# A minibinder against a MafI family immunity protein

A tyrosine sat at the heart of the site, beside an exposed phenylalanine and amid many acidic side chains. It belonged to the target, a MafI family immunity protein from Planctomycetia, which a 64-residue minibinder faced with its helices 2 and 3 and the loop between them.

Target sequence: MQLADRIKHIGNQFVDRIDPQVISDAVEYADFSECKLAVEMLCDQLFEYDVPITSDEFLQFQQLAIETQADAERIETLHSLVRSSSP

Starting binder: MSEIEEFVENSTIEELEELREIVPEMMDQAMRKRGFPRGSSSYEIILMYLLKQVLRRLEALKSQ

The predicted pose of the binder on its target:
């Protein structure tokens, strides 16, 4: 799977937790070969809207940040959004 | 935002490629100045819009 397609696939996991247009706008940068920016913008929007994420989703972002050279500080902000999986 | 769109339409490919590199740096500087965590400023929002218009215009010019 190409990097751009992976970014869009990961973004699509959040369309029922945040306005899908917000996700679409963020991942659009991947269509212009701006995959680093797309990952960073996606992270910023999740943080801006205080969107809860799972630890698995956080790991997906960490891996994606390595592959795209996205700013680690931007990705680390997502750590505060991780919800415990325990009920 | 018609002024931004007009500016981008009148820019050369060389100017647009410079903007593609410079605008993300300007956005990063602004975020660091405000302490980075949350709350994009109007300046950052305008820069994000400008960057997207630059990218769309470059794509259109490559299709000619």
């Amino acid at each position: 799977m190409q990097l751009a397609d992976r970014i869009k696939h990961i973004g699509n996991q959040f369309v029922d937790r945040i306005d899908p247009q917000v996700i679409s706008d963020a991942v659009e940068y991947a269509d212009f070969s701006e995959c680093k920016l797309a990952v960073e913008m996606l992270c910023d929007q999740l943080f801006e809207y205080d969107v809860p994420i799972t630890s698995d989703e956080f790991l997906q972002f960490q891996q994606l940040a390595i592959e795209t050279q996205a700013d680690a500080e931007r990705i680390e902000t997502l750590h505060s959004l991780v919800r415990s999986s325990s009920p | 935002m018609s002024e931004i769109e007009e500016f981008v339409e009148n820019s050369t490919i060389e100017e647009l490629e410079e903007l593609r590199e410079i605008v993300p740096e300007m956005m990063d500087q602004a975020m660091r100045k405000r302490g980075f965590p949350r709350g994009s400023s109007s300046y950052e929002i305008i820069l994000m819009y400008l960057l997207k218009q630059v990218l769309r215009r470059l794509e259109a010019l490559k299709s000619q």

Structures and outcomes alike were computed, with each change judged from a predicted interface and nothing measured. Every swap was made in the binder, and each variant was compared with the working design, the best up to that point.

## Helix 3 and the target's aromatic patch

The first variant paired M48K with K52L. Binder M48 lay against target M41 and hydrogen-bonded through its backbone to Y29. Binder K52 touched target Y29, formed a salt bridge with E28 and hydrogen-bonded to the backbone of D25. Predicted binding was essentially unchanged, and the starting design stayed. The new lysine kept the methionine's contacts, while the leucine only leaned on target E28. The lost salt bridge may have been dispensable, or the swaps may have offset each other.

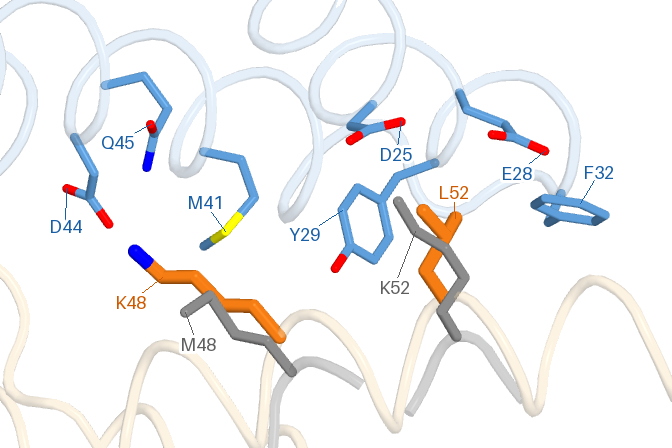
K52L and M48K near target D25, E28, Y29 and M41, with old side chains gray, new ones orange and target residues blue. Dashes in these pictures mark polar contacts in a single prediction; the description keeps to bonds found in a majority of the models.

R32K, F36V and L55K came next. Binder R32 formed salt bridges with target D71 and E73, binder F36 rested on target E73 and R74, and binder L55 covered target Y29, F32 and E34. The combination was predicted to impair binding severely. No reliable pose emerged, but placing a charge against aromatic rings at binder position 55 was one plausible cost.

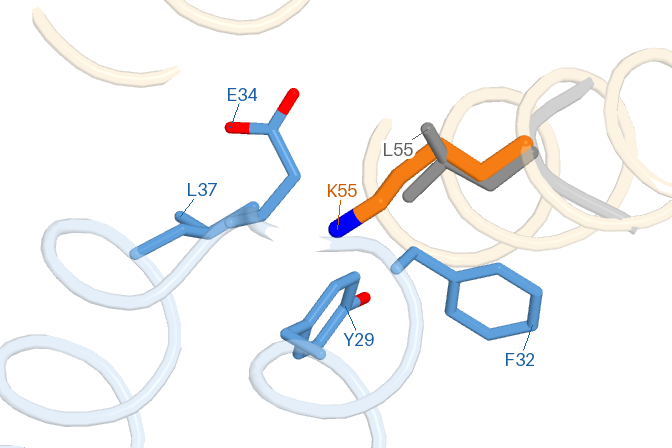
L55K, laid onto the earlier design's pose, beside target Y29, F32, E34 and L37.

Another variant combined R20A, F36I and L55A, revisiting the same phenylalanine and leucine. Binder R20, on helix 2, paired with target E34 and hydrogen-bonded to the backbone of F32. Predicted binding was far weaker, and the binder's placement became uncertain. The alanines probably removed both a polar anchor and hydrophobic cover from one patch.

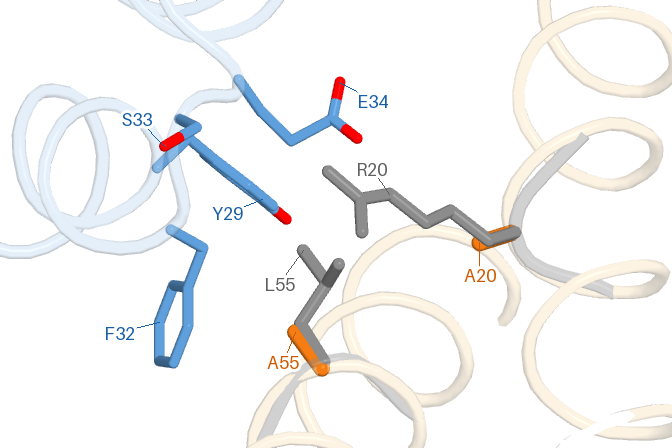
L55A and R20A, laid onto the earlier design's pose, near target Y29, F32, S33 and E34.

G39Q and L55Q changed that leucine along with a loop glycine whose backbone hydrogen-bonded to target E48. They were predicted to impair binding greatly, leaving no dependable pose. Glutamine may have been too polar for the aromatic patch, or the loop may have needed glycine's backbone freedom.

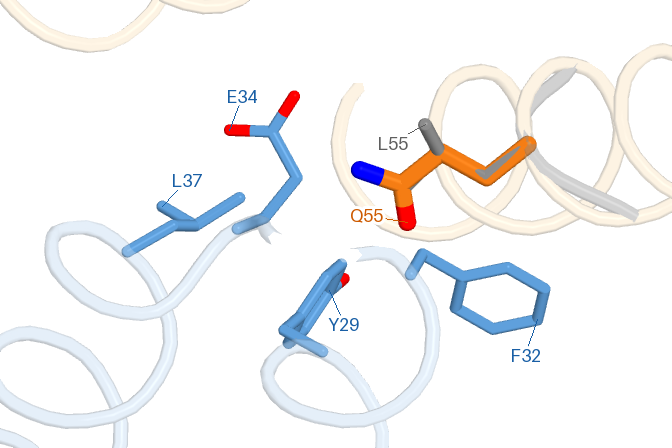
L55Q, laid onto the earlier design's pose, with target Y29, F32, E34 and L37.

## The loop and helix 3 along the acidic surface

S40Q was then joined with K52L. Binder S40, in the loop, only grazed target E48, while binder K52 held its bonds to target D25 and E28. The pair was predicted to improve binding and became the working design. The glutamine hydrogen-bonded to target Q45, lay against E48 and bonded to it through the backbone. The leucine rested on target D25 and E28, and binder R38 gained contact with target D50. Since K52L had brought no gain alongside M48K, the glutamine's longer reach was the likelier explanation, though it was not tested alone.

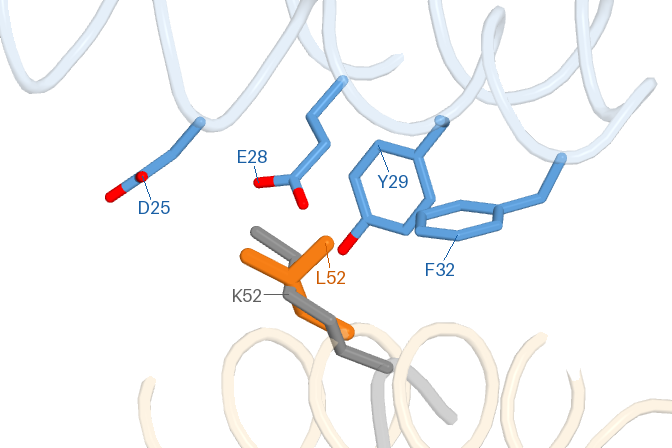
K52L beside target D25, E28, Y29 and F32.

Q40Y, S42A and Y43E replaced that glutamine, with its bonds to target Q45 and E48, and two helix 3 residues lacking steady target contact. Predicted binding was much weaker. The tyrosine lay across target D44, Q45 and E48 without those hydrogen bonds, and binder G39 lost its own bond to target E48. Extra bulk was apparently a poor substitute for polar pairing, although the other swaps could have contributed.

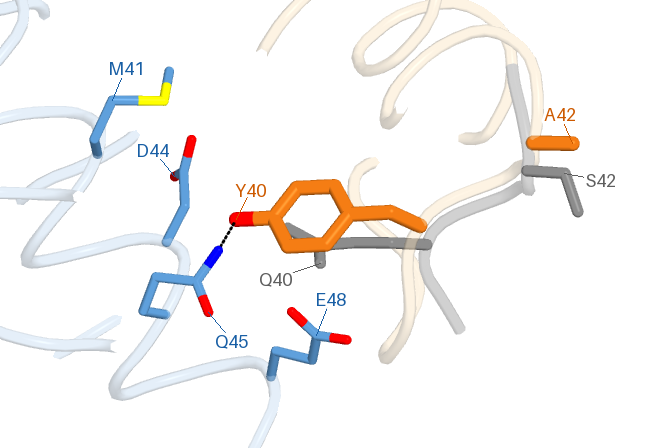
Q40Y and S42A near target M41, D44, Q45 and E48.

L55K and R56I altered neighbours on helix 3. The leucine covered the aromatic patch, and the arginine lay on target F32 while pairing with E28. A large loss of binding was predicted, with no trustworthy pose. The variant presumably sacrificed both nonpolar cover and a favorable charge pair.

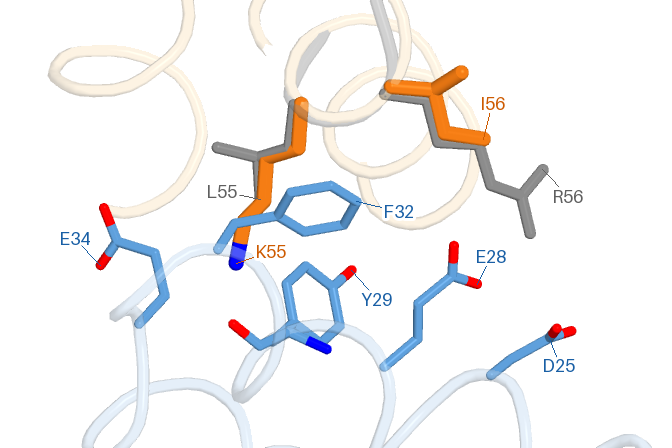
L55K and R56I, laid onto the earlier design's pose, near target E28, Y29, F32 and E34.

F36E and L52K followed, at a point when binder F36 touched target R74 and binder L52 touched target D25 and E28. Predicted binding was weaker. The restored lysine formed salt bridges with target D25 and E28, but the glutamate found no steady partner, and binder R32 lost its bridge to target E73. An added acid may have been unwelcome near that acidic stretch.

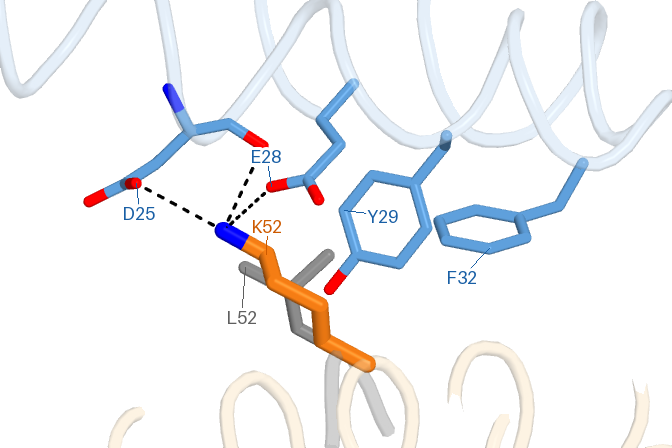
L52K with target D25, E28, Y29 and F32.

M48Q, L51M and E59A ran along helix 3, where binder M48 met target Y29 and M41, binder L51 met target Y29, and binder E59 met target F32. Together they were predicted to improve binding, and all were carried forward. The glutamine kept the old contacts and added a hydrogen bond to target Q45, the methionine reached L37 as well as Y29, and the alanine still touched F32. The new bond, wider packing and removal of an acid facing an acidic target could each have helped.

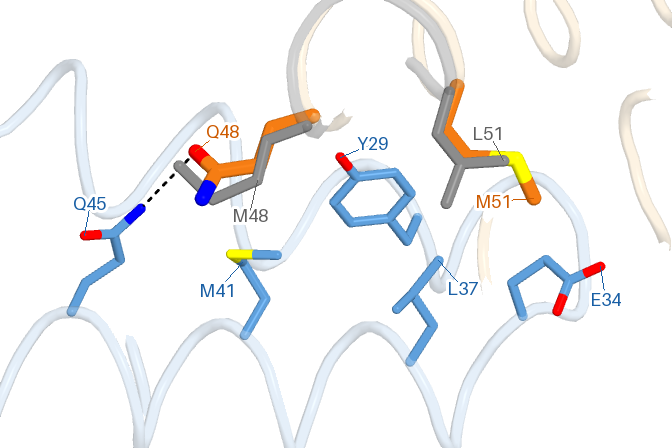
M48Q and L51M among target Y29, L37, M41 and Q45.

## Helix 2 and the loop at the edges of the site

R20V and G39D changed the arginine that held target F32 and E34 and the glycine bonded to target E48. This variant was predicted to impair binding. The valine scarcely reached target E34, and the aspartate kept the backbone bond but brought its negative charge close to E48. A lost attraction and a new repulsion were both likely causes.

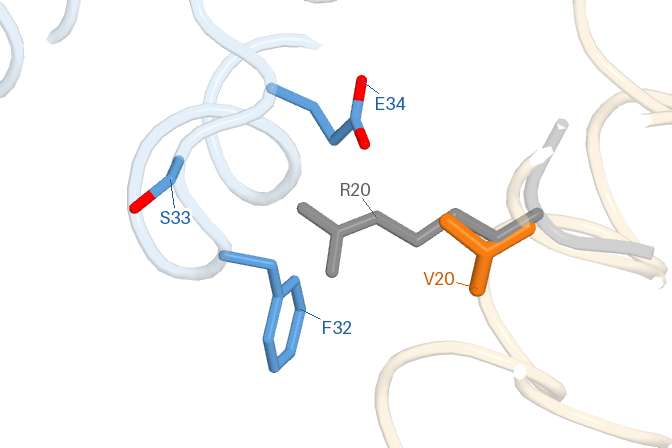
R20V beside target F32, S33 and E34.

D28R was paired with Q40Y. Binder D28 then formed a salt bridge with target R74, and binder Q40 bonded to target Q45 and E48. Predicted binding fell sharply. The arginine paired with target E40 but sat near the positive K36 and R74. The tyrosine bonded to target D44 instead of the glutamine's partners, and binder Q48 also lost its bond to target Q45. Charge repulsion and a disrupted hydrogen-bond network probably both counted.

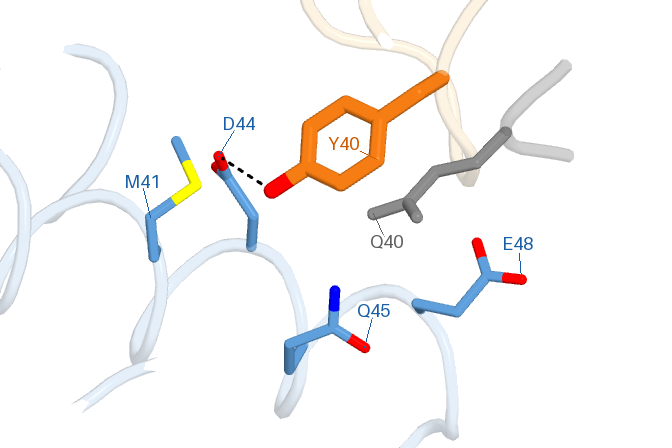
Q40Y near target M41, D44, Q45 and E48.

## Contacts around target E28, Y29 and E48

G39Y and L52N replaced the glycine at target E48 and the leucine now touching target D25, E28 and Y29. Predicted binding was far weaker, and no pose could be trusted. A ring may have crowded the loop, while asparagine is short and less suited to a helix.

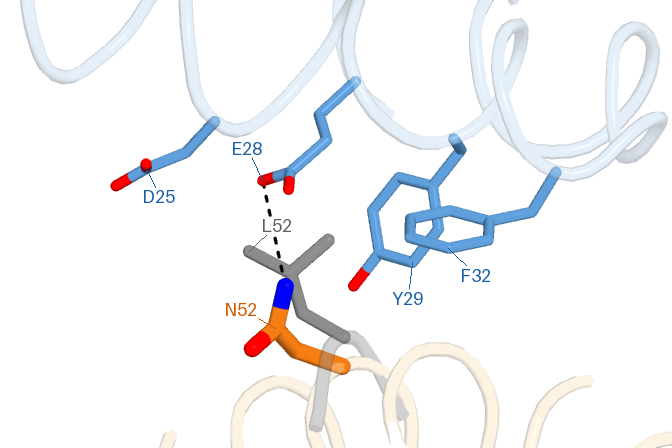
L52N with target D25, E28, Y29 and F32.

Q40I, L52P and L55K removed the loop glutamine bonded to target Q45 and E48 and both leucines flanking target Y29. They were predicted to impair binding severely, and the complex had no convincing arrangement. Proline could have kinked helix 3, and isoleucine offered no side-chain hydrogen bond.

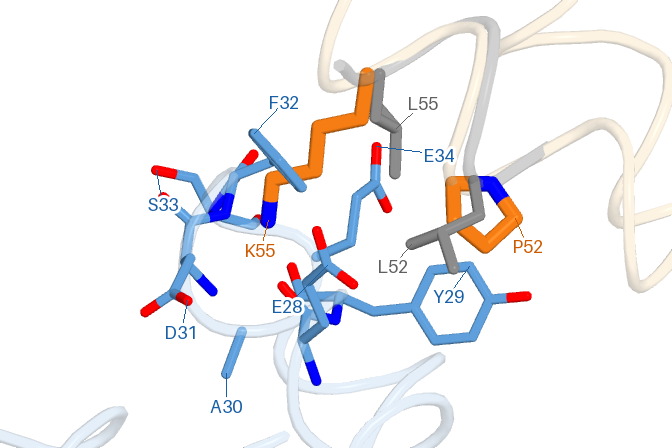
L55K and L52P, laid onto the earlier design's pose, near target E28, Y29, F32 and E34.

R20E, M27F and R56N changed the arginines paired with target E34 and E28, respectively, plus a methionine that only brushed target L37 and M41. Predicted binding was much weaker, with the pose unresolved. Removing both positive charges and adding an acid likely suited this surface badly.

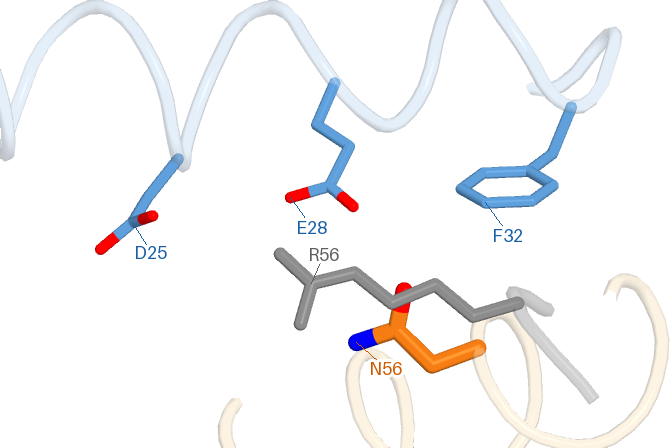
R56N near target D25, E28 and F32.

R38M came with Q48M. Binder R38 lay along target F47, E48 and D50, bonding to the backbone of F47 and pairing with D50. Binder Q48 contacted target Y29, M41 and Q45. The swaps were predicted to impair binding. The loop methionine made no steady contact, the helix methionine lost the bond to target Q45, and binder G39 let go of target E48. Both positions seemed to benefit from polar tips.

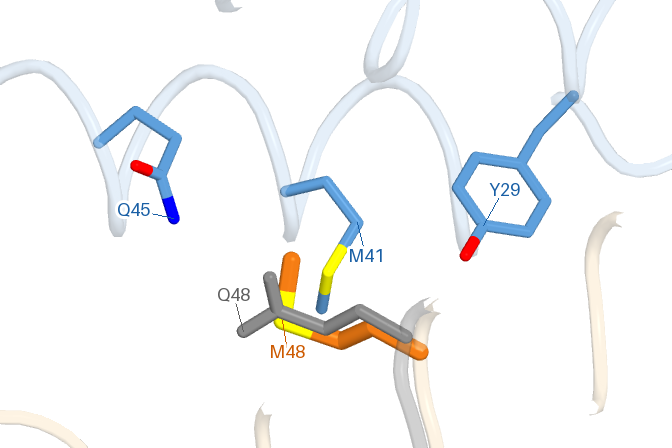
Q48M beside target Y29, M41 and Q45.

## The margins of the interface and the start of the loop

A30L, P37T and S42E involved little direct contact: binder P37 skimmed target F47, and the other two had no steady partner. Predicted binding was stronger, and the variant became the working design. The new residues were just as detached, though binder M27 settled back onto target L37 and M41. The shift may have reflected altered packing within the binder.

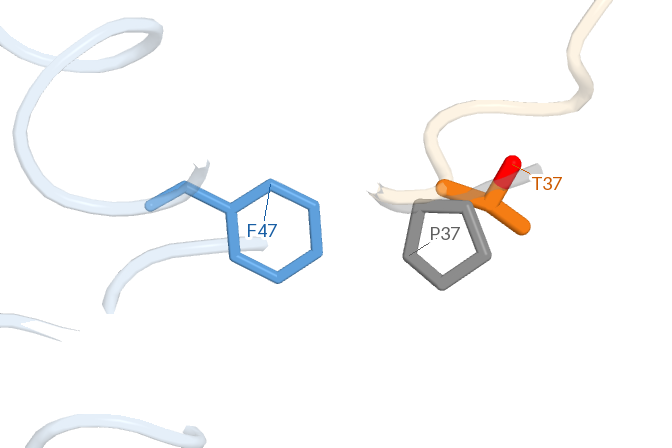
P37T next to target F47.

V23I and K33A changed helix 2 residues with no lasting target contact. They were predicted to improve binding, and both were kept. Neither new side chain engaged the target, so the contacts did not explain the gain.

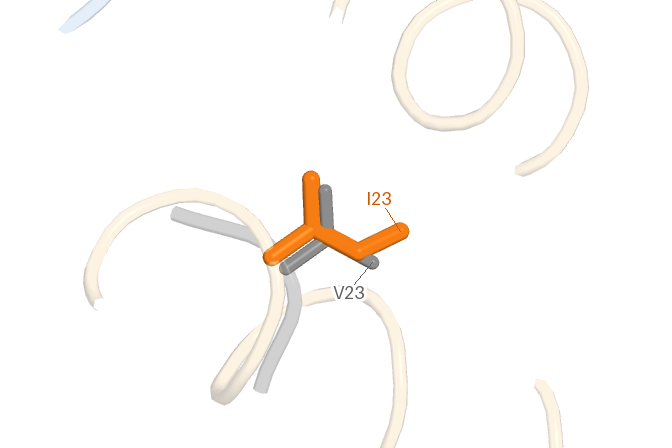
V23I, with no target residue close enough to be drawn.

R32A and F36L replaced the arginine bridging target D71 and E73 and the phenylalanine resting on target E73. Predicted binding held about level, and the working design stayed. The alanine lost the salt bridges, while the leucine touched target E73 and R74. Those bridges perhaps added little, unless the leucine compensated.

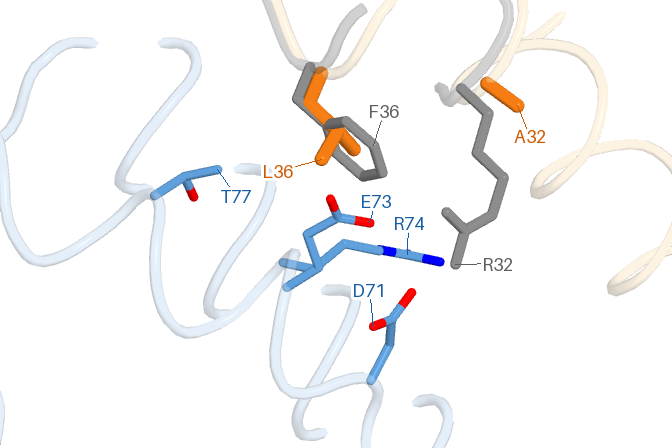
F36L and R32A near target D71, E73, R74 and T77.

F36I, R38W and L52F changed the phenylalanine at target E73, the arginine along target F47 to D50, and the leucine over target D25, E28 and Y29. The set was predicted to impair binding heavily and gave no reliable pose. Losing the arginine's polar bonds or crowding the site with rings might have been responsible.

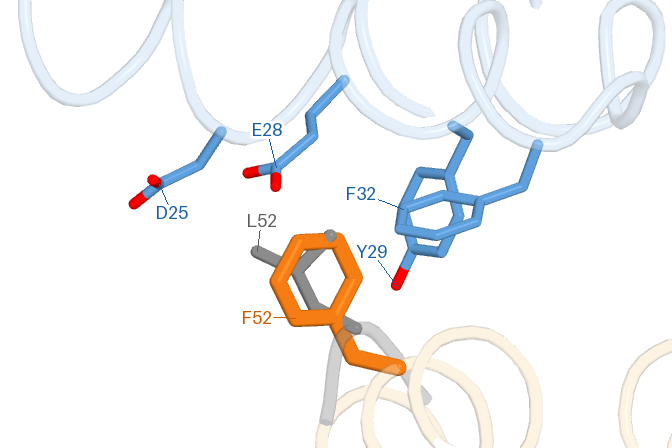
L52F beside target D25, E28, Y29 and F32.

## What this target wanted from a binder

The best design carried V23I, A30L, K33A, P37T, S40Q, S42E, M48Q, L51M, K52L and E59A. Its interface was modelled with confidence, and its predicted binding was far stronger than at the start.

Final binder: MSEIEEFVENSTIEELEELREIIPEMMDQLMRARGFTRGQSEYEIILQYLMLQVLRRLAALKSQ

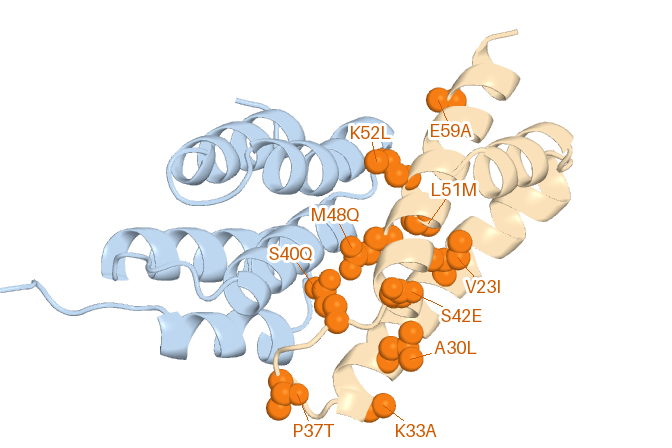
The final complex, with the target pale blue, the binder pale orange and side chains that differ from the start as orange spheres.

The predictions favored nonpolar cover over target Y29, F32 and L37, supplied by binder M27, M51, L52 and L55. Every variant that replaced L55 with lysine, glutamine or alanine lost its pose, though always alongside other swaps.

Around that core, they favored polar partners: arginines at binder positions 20, 38 and 56 for target E34, D50 and E28, glutamines at 40 and 48 for target Q45, and glycine at 39 against target E48. The binder's R32 salt bridges appeared more negotiable, at least with leucine at position 36.

The predictions argued against acids at binder positions 20, 36 and 39, arginine at 28, new rings at 38 to 40, and proline, asparagine or phenylalanine at 52. Because swaps always came in groups, these preferences remained inferences.